The target is a DUF305 domain-containing protein from Actinomycetes.

Target sequence: MRGAGAPGAAIGDPESAYLVDMVAHHQEAIVAAGELARSDRPEMRALGASIVATQTAQVRQMLEWLREWYPDHDAASYRPMMRDLSGLSGDDLDRAFLQDMIGHHMVAVMMSQHLLRHGVEHAQVAVLARDVREGQRAEILLMRSWLASWFSS

Starting binder: MIEEFEKIFEKVVKSGGDLLKELKEAFKEFFSDEEDLEAFLNFVKYALKFAGFPADDLSEMSDEEKEELLEILKDVLEVYFFIFAFDFEDFR

Predicted complex (target, then binder):
């Protein structure tokens, strides 16, 4: 990734780059997961609520760390990965969310794994990165099983 | 098994062509389930988008940029196996 091995960007502390990019990544996920409140499937509504709650708390923590440790951090160079879900409903909403969010989550797991492999400045960031990696892996497996079960092919 | 996939990455990146097309052709015999192949290729696509790399024509990339792309693809492969506990590492 840019702070994690992306081309042409030797920009600042890798931990700072991780936090900046992960905040933007989470904020996109929170918006998308909020759309699931109107899903016809209780499983999707529950997933959406869980993502919003968990990732909002993680964003608050990361923003506090950025303010405290990296007040001069660079702006995120984040590129949106989710399609616009606002016009979708029923199966179209659920399928589109699952298809996009699996890939979206995989990037977060990759970002976290890369940071953990190359070391962190603060132990608290390592704890959060492990929580993101493990929690989003579990969500990937769940979403993939639903995508296959409900929308196979 | 992992070394074999890394060699495929090196060949595809060195060629400078359409990365996703060439990966699909190169990996199709290693995935018995088309959904697994699509999931892997989709992860590559998302990782490249995040990293700011084009997935189509690589011919204009410098050797340094190609090396960075290769490292991203190796990370993608490692993480894919981690997420799915895929049998690539368990194959004997």
């Amino acid at each position: 990734m840019r702070g994690a091995g992306a081309p042409g960007a030797a920009i600042g502390d890798p931990e700072s780059a991780y936090l900046v990019d992960m905040v933007a990544h989470h904020q996109e996920a929170i918006v998308a997961a909020g759309e699931l409140a109107r899903s016809d499937r209780p499983e999707m509504r529950a997933l959406g609520a869980s993502i919003v709650a968990t990732q909002t708390a993680q964003v608050r923590q990361m923003l506090e760390w950025l303010r405290e440790w990296y007040p001069d951090h660079d702006a995120a160079s984040y590129r949106p990965m989710m399609r616009d879900l606002s016009g979708l409903s029923g199966d179209d909403l659920d399928r589109a969310f699952l298809q996009d969010m699996i890939g979206h989550h995989m990037v977060a797991v990759m970002m976290s794994q890369h940071l953990l492999r190359h070391g962190v400045e603060h132990a608290q960031v390592a704890v959060l990165a492990r929580d993101v990696r493990e929690g989003q892996r579990a969500e990937i497996l769940l979403m993939r099983s639903w995508l296959a079960s409900w929308f196979s092919s | 098994m992992i070394e074999e996939f890394e060699k495929i990455f090196e060949k595809v990146v060195k060629s400078g062509g359409d990365l996703l097309k060439e990966l699909k052709e190169a990996f199709k015999e290693f995935f018995s389930d088309e959904e697994d192949l699509e999931a892997f290729l989709n992860f590559v696509k998302y990782a490249l988008k995040f990293a700011g790399f084009p997935a189509d024509d690589l011919s204009e990339m410098s050797d340094e940029e190609k090396e960075e792309l290769l490292e991203i693809l190796k990370d993608v492969l490692e993480v894919y196996f981690f997420i799915f506990a895929f049998d690539f590492e368990d194959f004997r």

Every structure and outcome described here was predicted by a model, and none was tested by experiment.

The first candidate made D36→Y and A39→P in the binder's third helix, where D36 formed a salt bridge with target R144 and A39 grazed it. The pair was computed to be neutral, and the starting design remained the reference. Y36 gave up the salt bridge while P39 packed against that arginine, so loss and gain may have cancelled.

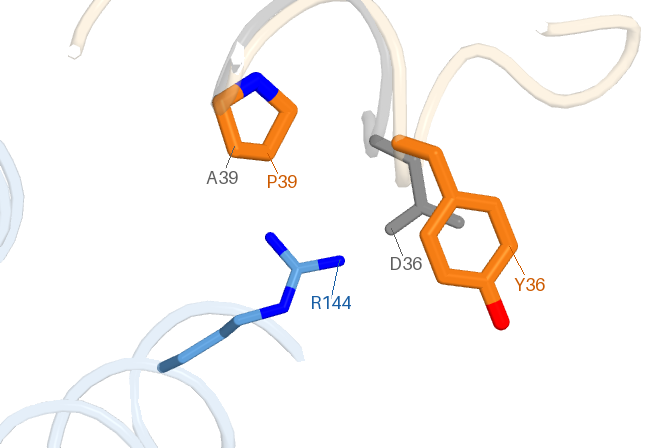
D36→Y and A39→P beside target R144, with old side chains in gray, new ones in orange and target residues in blue. The close-ups each come from a single predicted structure, whose polar contacts are dashed; some don't hold up in repeat predictions, and the text doesn't count them.

Next came E35→L and K49→I in the third helix and D75→M in the fourth. E35 and K49 had hydrogen-bonded to the backbone of target S153 and P80, respectively, while D75 lay against target M110, hydrogen-bonded to H114 and paired with R117. This candidate was computed to be favorable and became the reference. L35 packed on target L147 and S152, I49 on R79, and M75 on M110 and H114. Nonpolar packing probably repaid the lost polar bonds, though no single substitution could be credited.

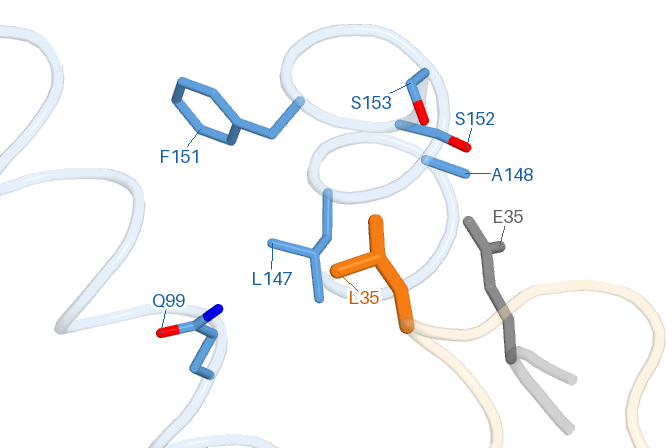
E35→L near target L147, A148, S152 and S153.

E38→H, I49→E and G52→E were then tried together. E38 had brushed target Q99, I49 rested on R79, and the loop residue G52 lightly touched G5 and R79. The computed effect was strongly unfavorable. H38 found no steady partner, E49 hardly reached target R79, and although E52 hydrogen-bonded to target S77, binder Y46 lost its hold on target D100. Weaker packing along this edge may have been responsible.

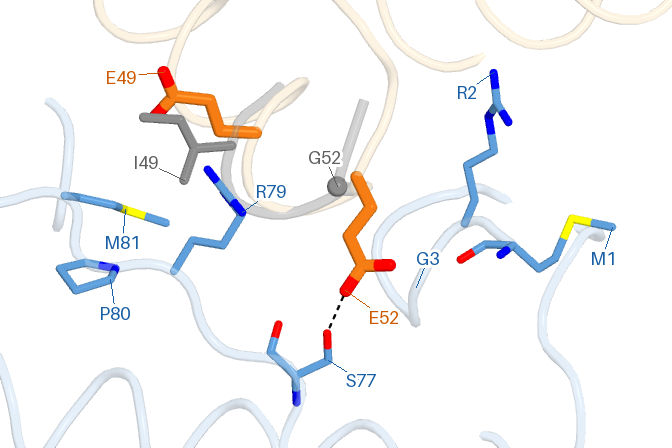
G52→E and I49→E near target S77, R79, P80 and M81.

In the fourth helix, I72→L and Y80→L replaced a residue without steady target contact and one lying against target M106. They were computed to be unfavorable. L72 reached target M110 and L80 still met M106, so the contacts offered little explanation.

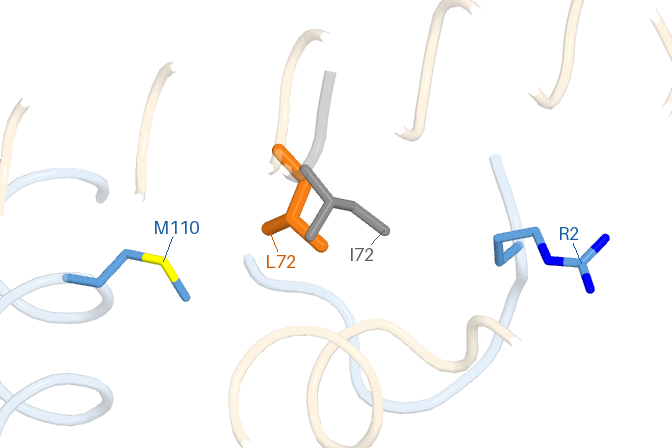
I72→L with target R2 and M110.

The following candidate combined Y46→T, G52→V and F53→Y. Y46 had packed on target M81, D100, G103 and H104, hydrogen-bonding to D100 and the M81 backbone; G52 made only glancing contacts, and neighboring F53 no steady ones. This set was computed to be markedly unfavorable. T46 kept only target M81, V52 skimmed S77, Y53 stayed unengaged, and the binder shifted position. Either the reduced contact at 46 or the loss of a flexible loop glycine could have contributed.

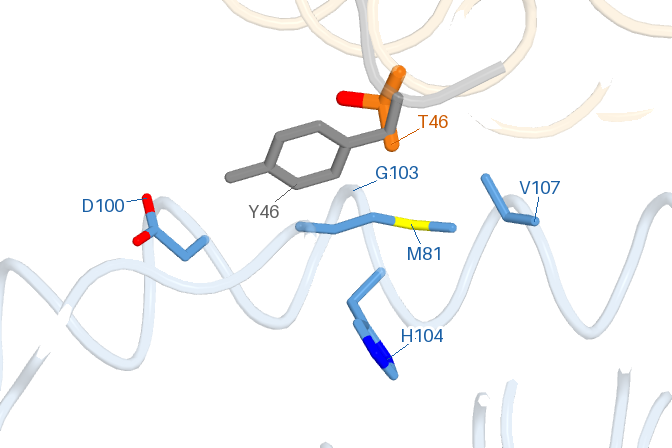
Y46→T facing target M81, D100, G103 and H104.

Y46→D was paired with F50→Y, changing that same tyrosine and a phenylalanine seated among target M1, D21, M81, V107 and M111. The computed result was unfavorable. D46 touched only target M81, while Y50 hydrogen-bonded to D21 and packed on D21 and M111. The new bond apparently did not offset the packing lost across both sites.

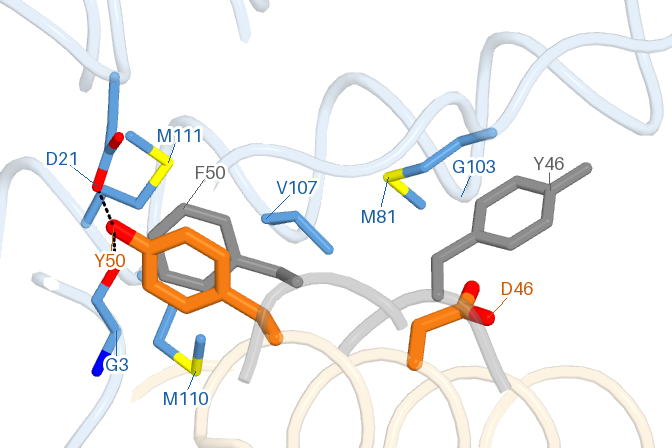
F50→Y and Y46→D near target D21, M81, V107 and M111.

M75→S and F84→H altered fourth-helix residues that had packed on target M110 and H114, and on M106, L141 and R144, respectively. Together they were computed to be unfavorable. Both replacements only skimmed the target, suggesting that smaller, more polar side chains covered these largely nonpolar patches poorly.

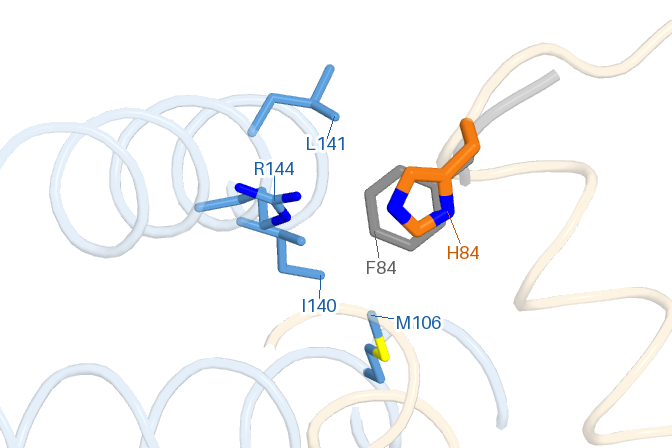
F84→H near target M106, I140, L141 and R144.

Another candidate carried F43→Y, V79→H and F82→L. F43 had rested on target M106, V107 and M110, V79 on V109 and M110, and F82 on V109, R133 and R137. It was computed to be strongly unfavorable. No reliable binding arrangement emerged, so new contacts could not be read; polar groups at 43 and 79 may have suited the target's methionines and valines badly.

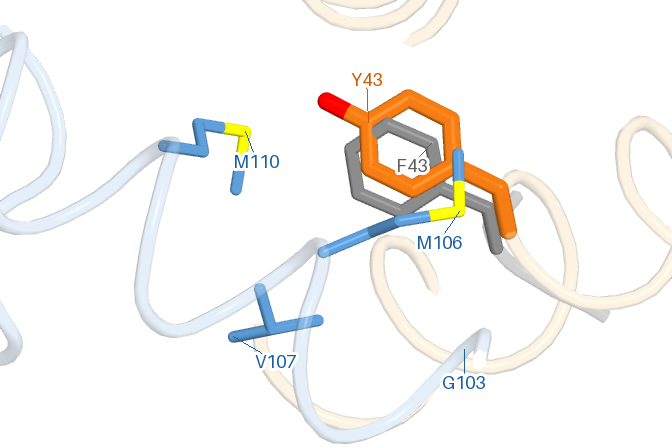
F43→Y with target G103, M106, V107 and M110.

L35→T, F43→M and Y46→L all fell in the third helix, at the contact with target L147 and S152, the patch around M106, and the site between M81 and H104. The calculation made this heavily unfavorable. T35 had no lasting contact, M43 retained only target M106, and L46 met M81 and G103 without hydrogen bonds. Packing thinned along the helix, which plausibly explained the decline.

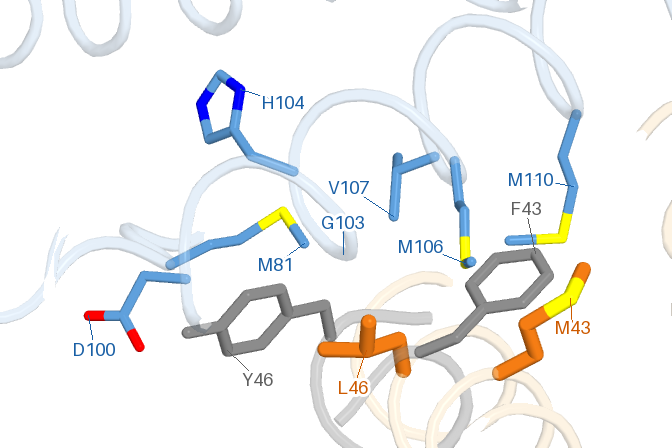
Y46→L and F43→M near target M81, G103, M106 and M110.

F43→V, F50→V and F84→Q replaced the rings lying against target M110, M111 and L141, respectively, among other neighbors. Their computed effect was severely unfavorable. The model could not place the binder with confidence, presumably because so much hydrophobic surface had gone at once.

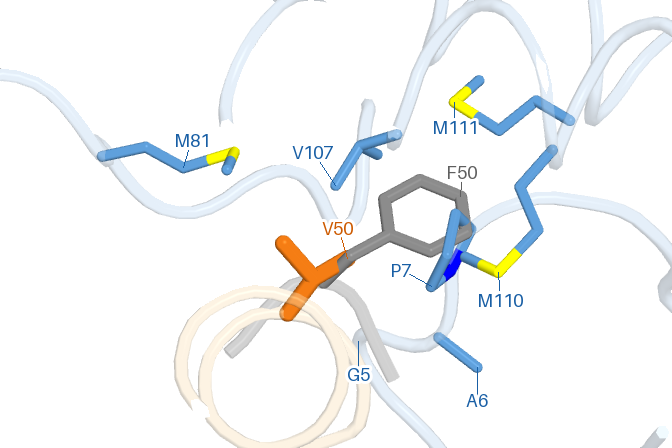
F50→V near target M81, V107, M110 and M111.

Y46→D returned alongside A39→I. The alanine had only grazed target I102, while the tyrosine held its bonds to target D100 and M81. This combination was computed to be favorable and became the reference. I39 packed on target I102, M106 and R144, and D46 met M81 and G103 and hydrogen-bonded to the H104 backbone. Isoleucine likely filled space that alanine had left empty. Because D46 had also appeared in an unfavorable pair, its value may have depended on its surroundings, and neither substitution was tested alone.

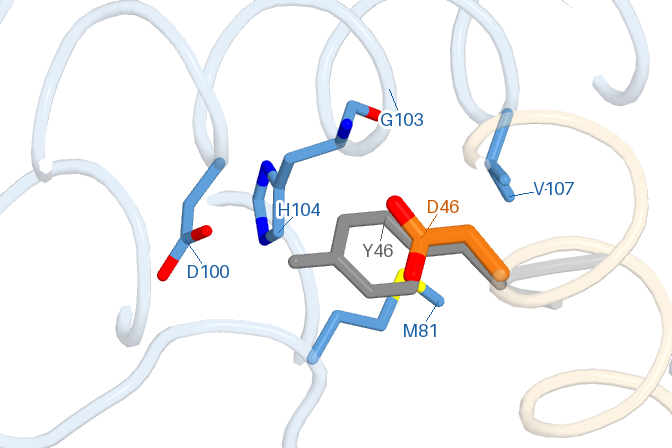
Y46→D among target M81, D100, G103 and H104.

On this background came E68→Q and F82→D in the fourth helix. E68 had no steady partner, whereas F82 packed on target V109, R133 and R137 and bonded to R137 through its backbone. The computed outcome was essentially unchanged, and the reference stayed. Q68 reached target M1, D82 just brushed Q113 and R137, and binder F84 gained packing on target M106 and R144. The ring at 82 seemed dispensable, perhaps because its neighbor compensated.

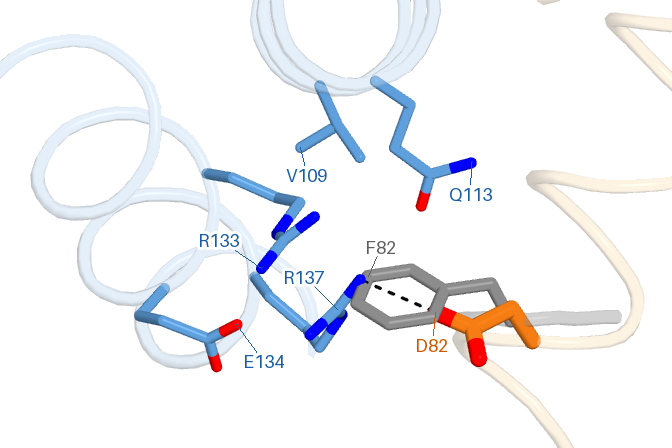
F82→D near target V109, Q113, R133 and R137.

L48→A and F50→Y changed a third-helix leucine with no regular target contact and the ring against target D21, M81, V107 and M111. The pair was computed to be neutral. A48 remained uninvolved, and Y50 kept those neighbors, touched target G3 and hydrogen-bonded to D21. That bond may only have repaid the cost of taking the hydroxyl out of water.

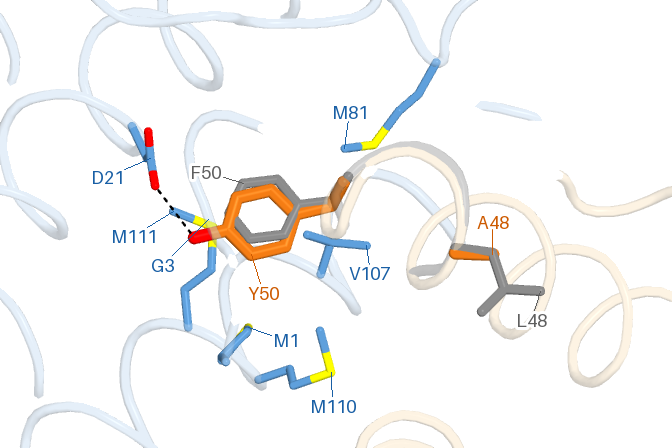
F50→Y and L48→A, with target G3, D21, M81, V107 and M111.

F50→Y was then joined by K45→R and I72→V; K45 had no steady contact, and I72 now lay on target P7. The computed difference was negligible. R45 grazed target M81, V72 lost P7, and Y50 hydrogen-bonded to D21 and the backbone of A4 and G5. Bonds to this probably mobile terminal loop may have been worth little.

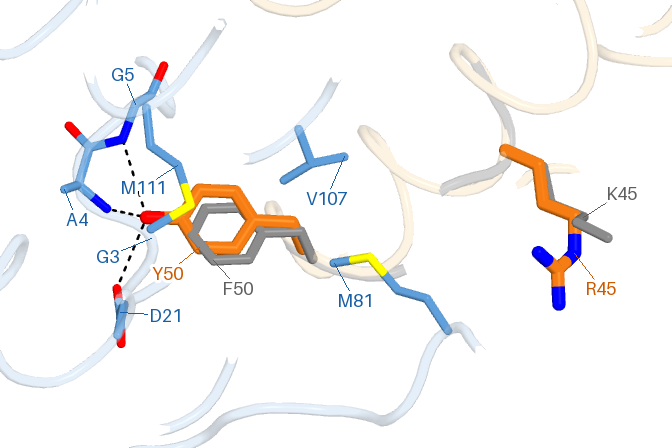
F50→Y and K45→R near target A4, G5, D21 and M81.

N42→S, A47→G and I49→R altered third-helix residues that had hydrogen-bonded to the target Q99 backbone, packed on M110 and packed on R79, respectively. These were computed to be unfavorable. S42 lost the bond and G47 barely met target V107 and M110, although R49 retained R79 and bonded to the P80 backbone. Glycine may also have weakened the helix, and the arginine brought like charges together.

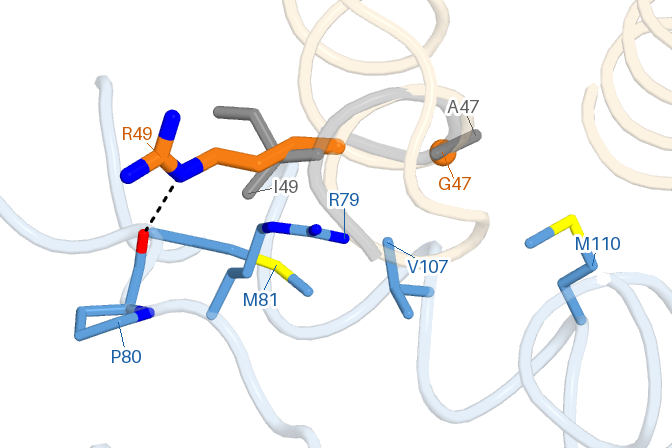
I49→R and A47→G near target R79, P80, V107 and M110.

S15→A, in the first helix, accompanied K45→R and F50→Y. Of the original residues, only F50 engaged the target, around D21 and M111. This too was computed to be neutral. A15 made no steady contact, R45 brushed target M81, and Y50 bonded to D21 but no longer packed on M81, again suggesting that the hydroxyl brought no net benefit.

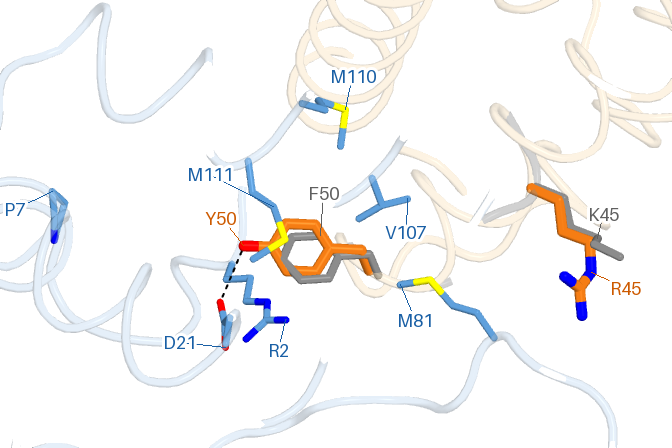
F50→Y and K45→R with target D21, M81, V107 and M111.

The best design overall carried E35→L, A39→I, Y46→D, K49→I and D75→M. It was computed to be favorable relative to the start, with a confidently predicted interface.

Final binder: MIEEFEKIFEKVVKSGGDLLKELKEAFKEFFSDELDLEIFLNFVKDALIFAGFPADDLSEMSDEEKEELLEILKMVLEVYFFIFAFDFEDFR

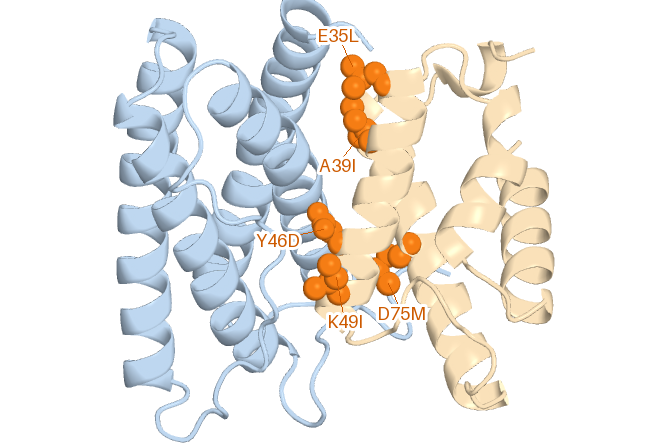
The whole final complex, with the target pale blue, the binder pale orange and side chains that differ from the start as orange spheres.

Taken together, the predictions favored hydrophobic coverage of target M106, V107, V109, M110 and M111 by the binder's third and fourth helices. That meant phenylalanine at 43, phenylalanine or tyrosine at 50, and nonpolar packing from A47, M75, V79, Y80 and I83, with F84 against target L141. Aliphatic side chains at 35, 39 and 49 extended the contact toward target L147, I102 and R79.

Polar contacts in the favored design included salt bridges from binder D33 and D36 to target R144, and hydrogen bonds from N42 and D46 to the target backbone. Aspartate at 46 was favored only alongside I39, while 82 tolerated an acid. The predictions argued against shrinking the central rings together, adding polar groups at 43, 75, 79 or 84, and putting charge at 49, although each warning came from combined substitutions.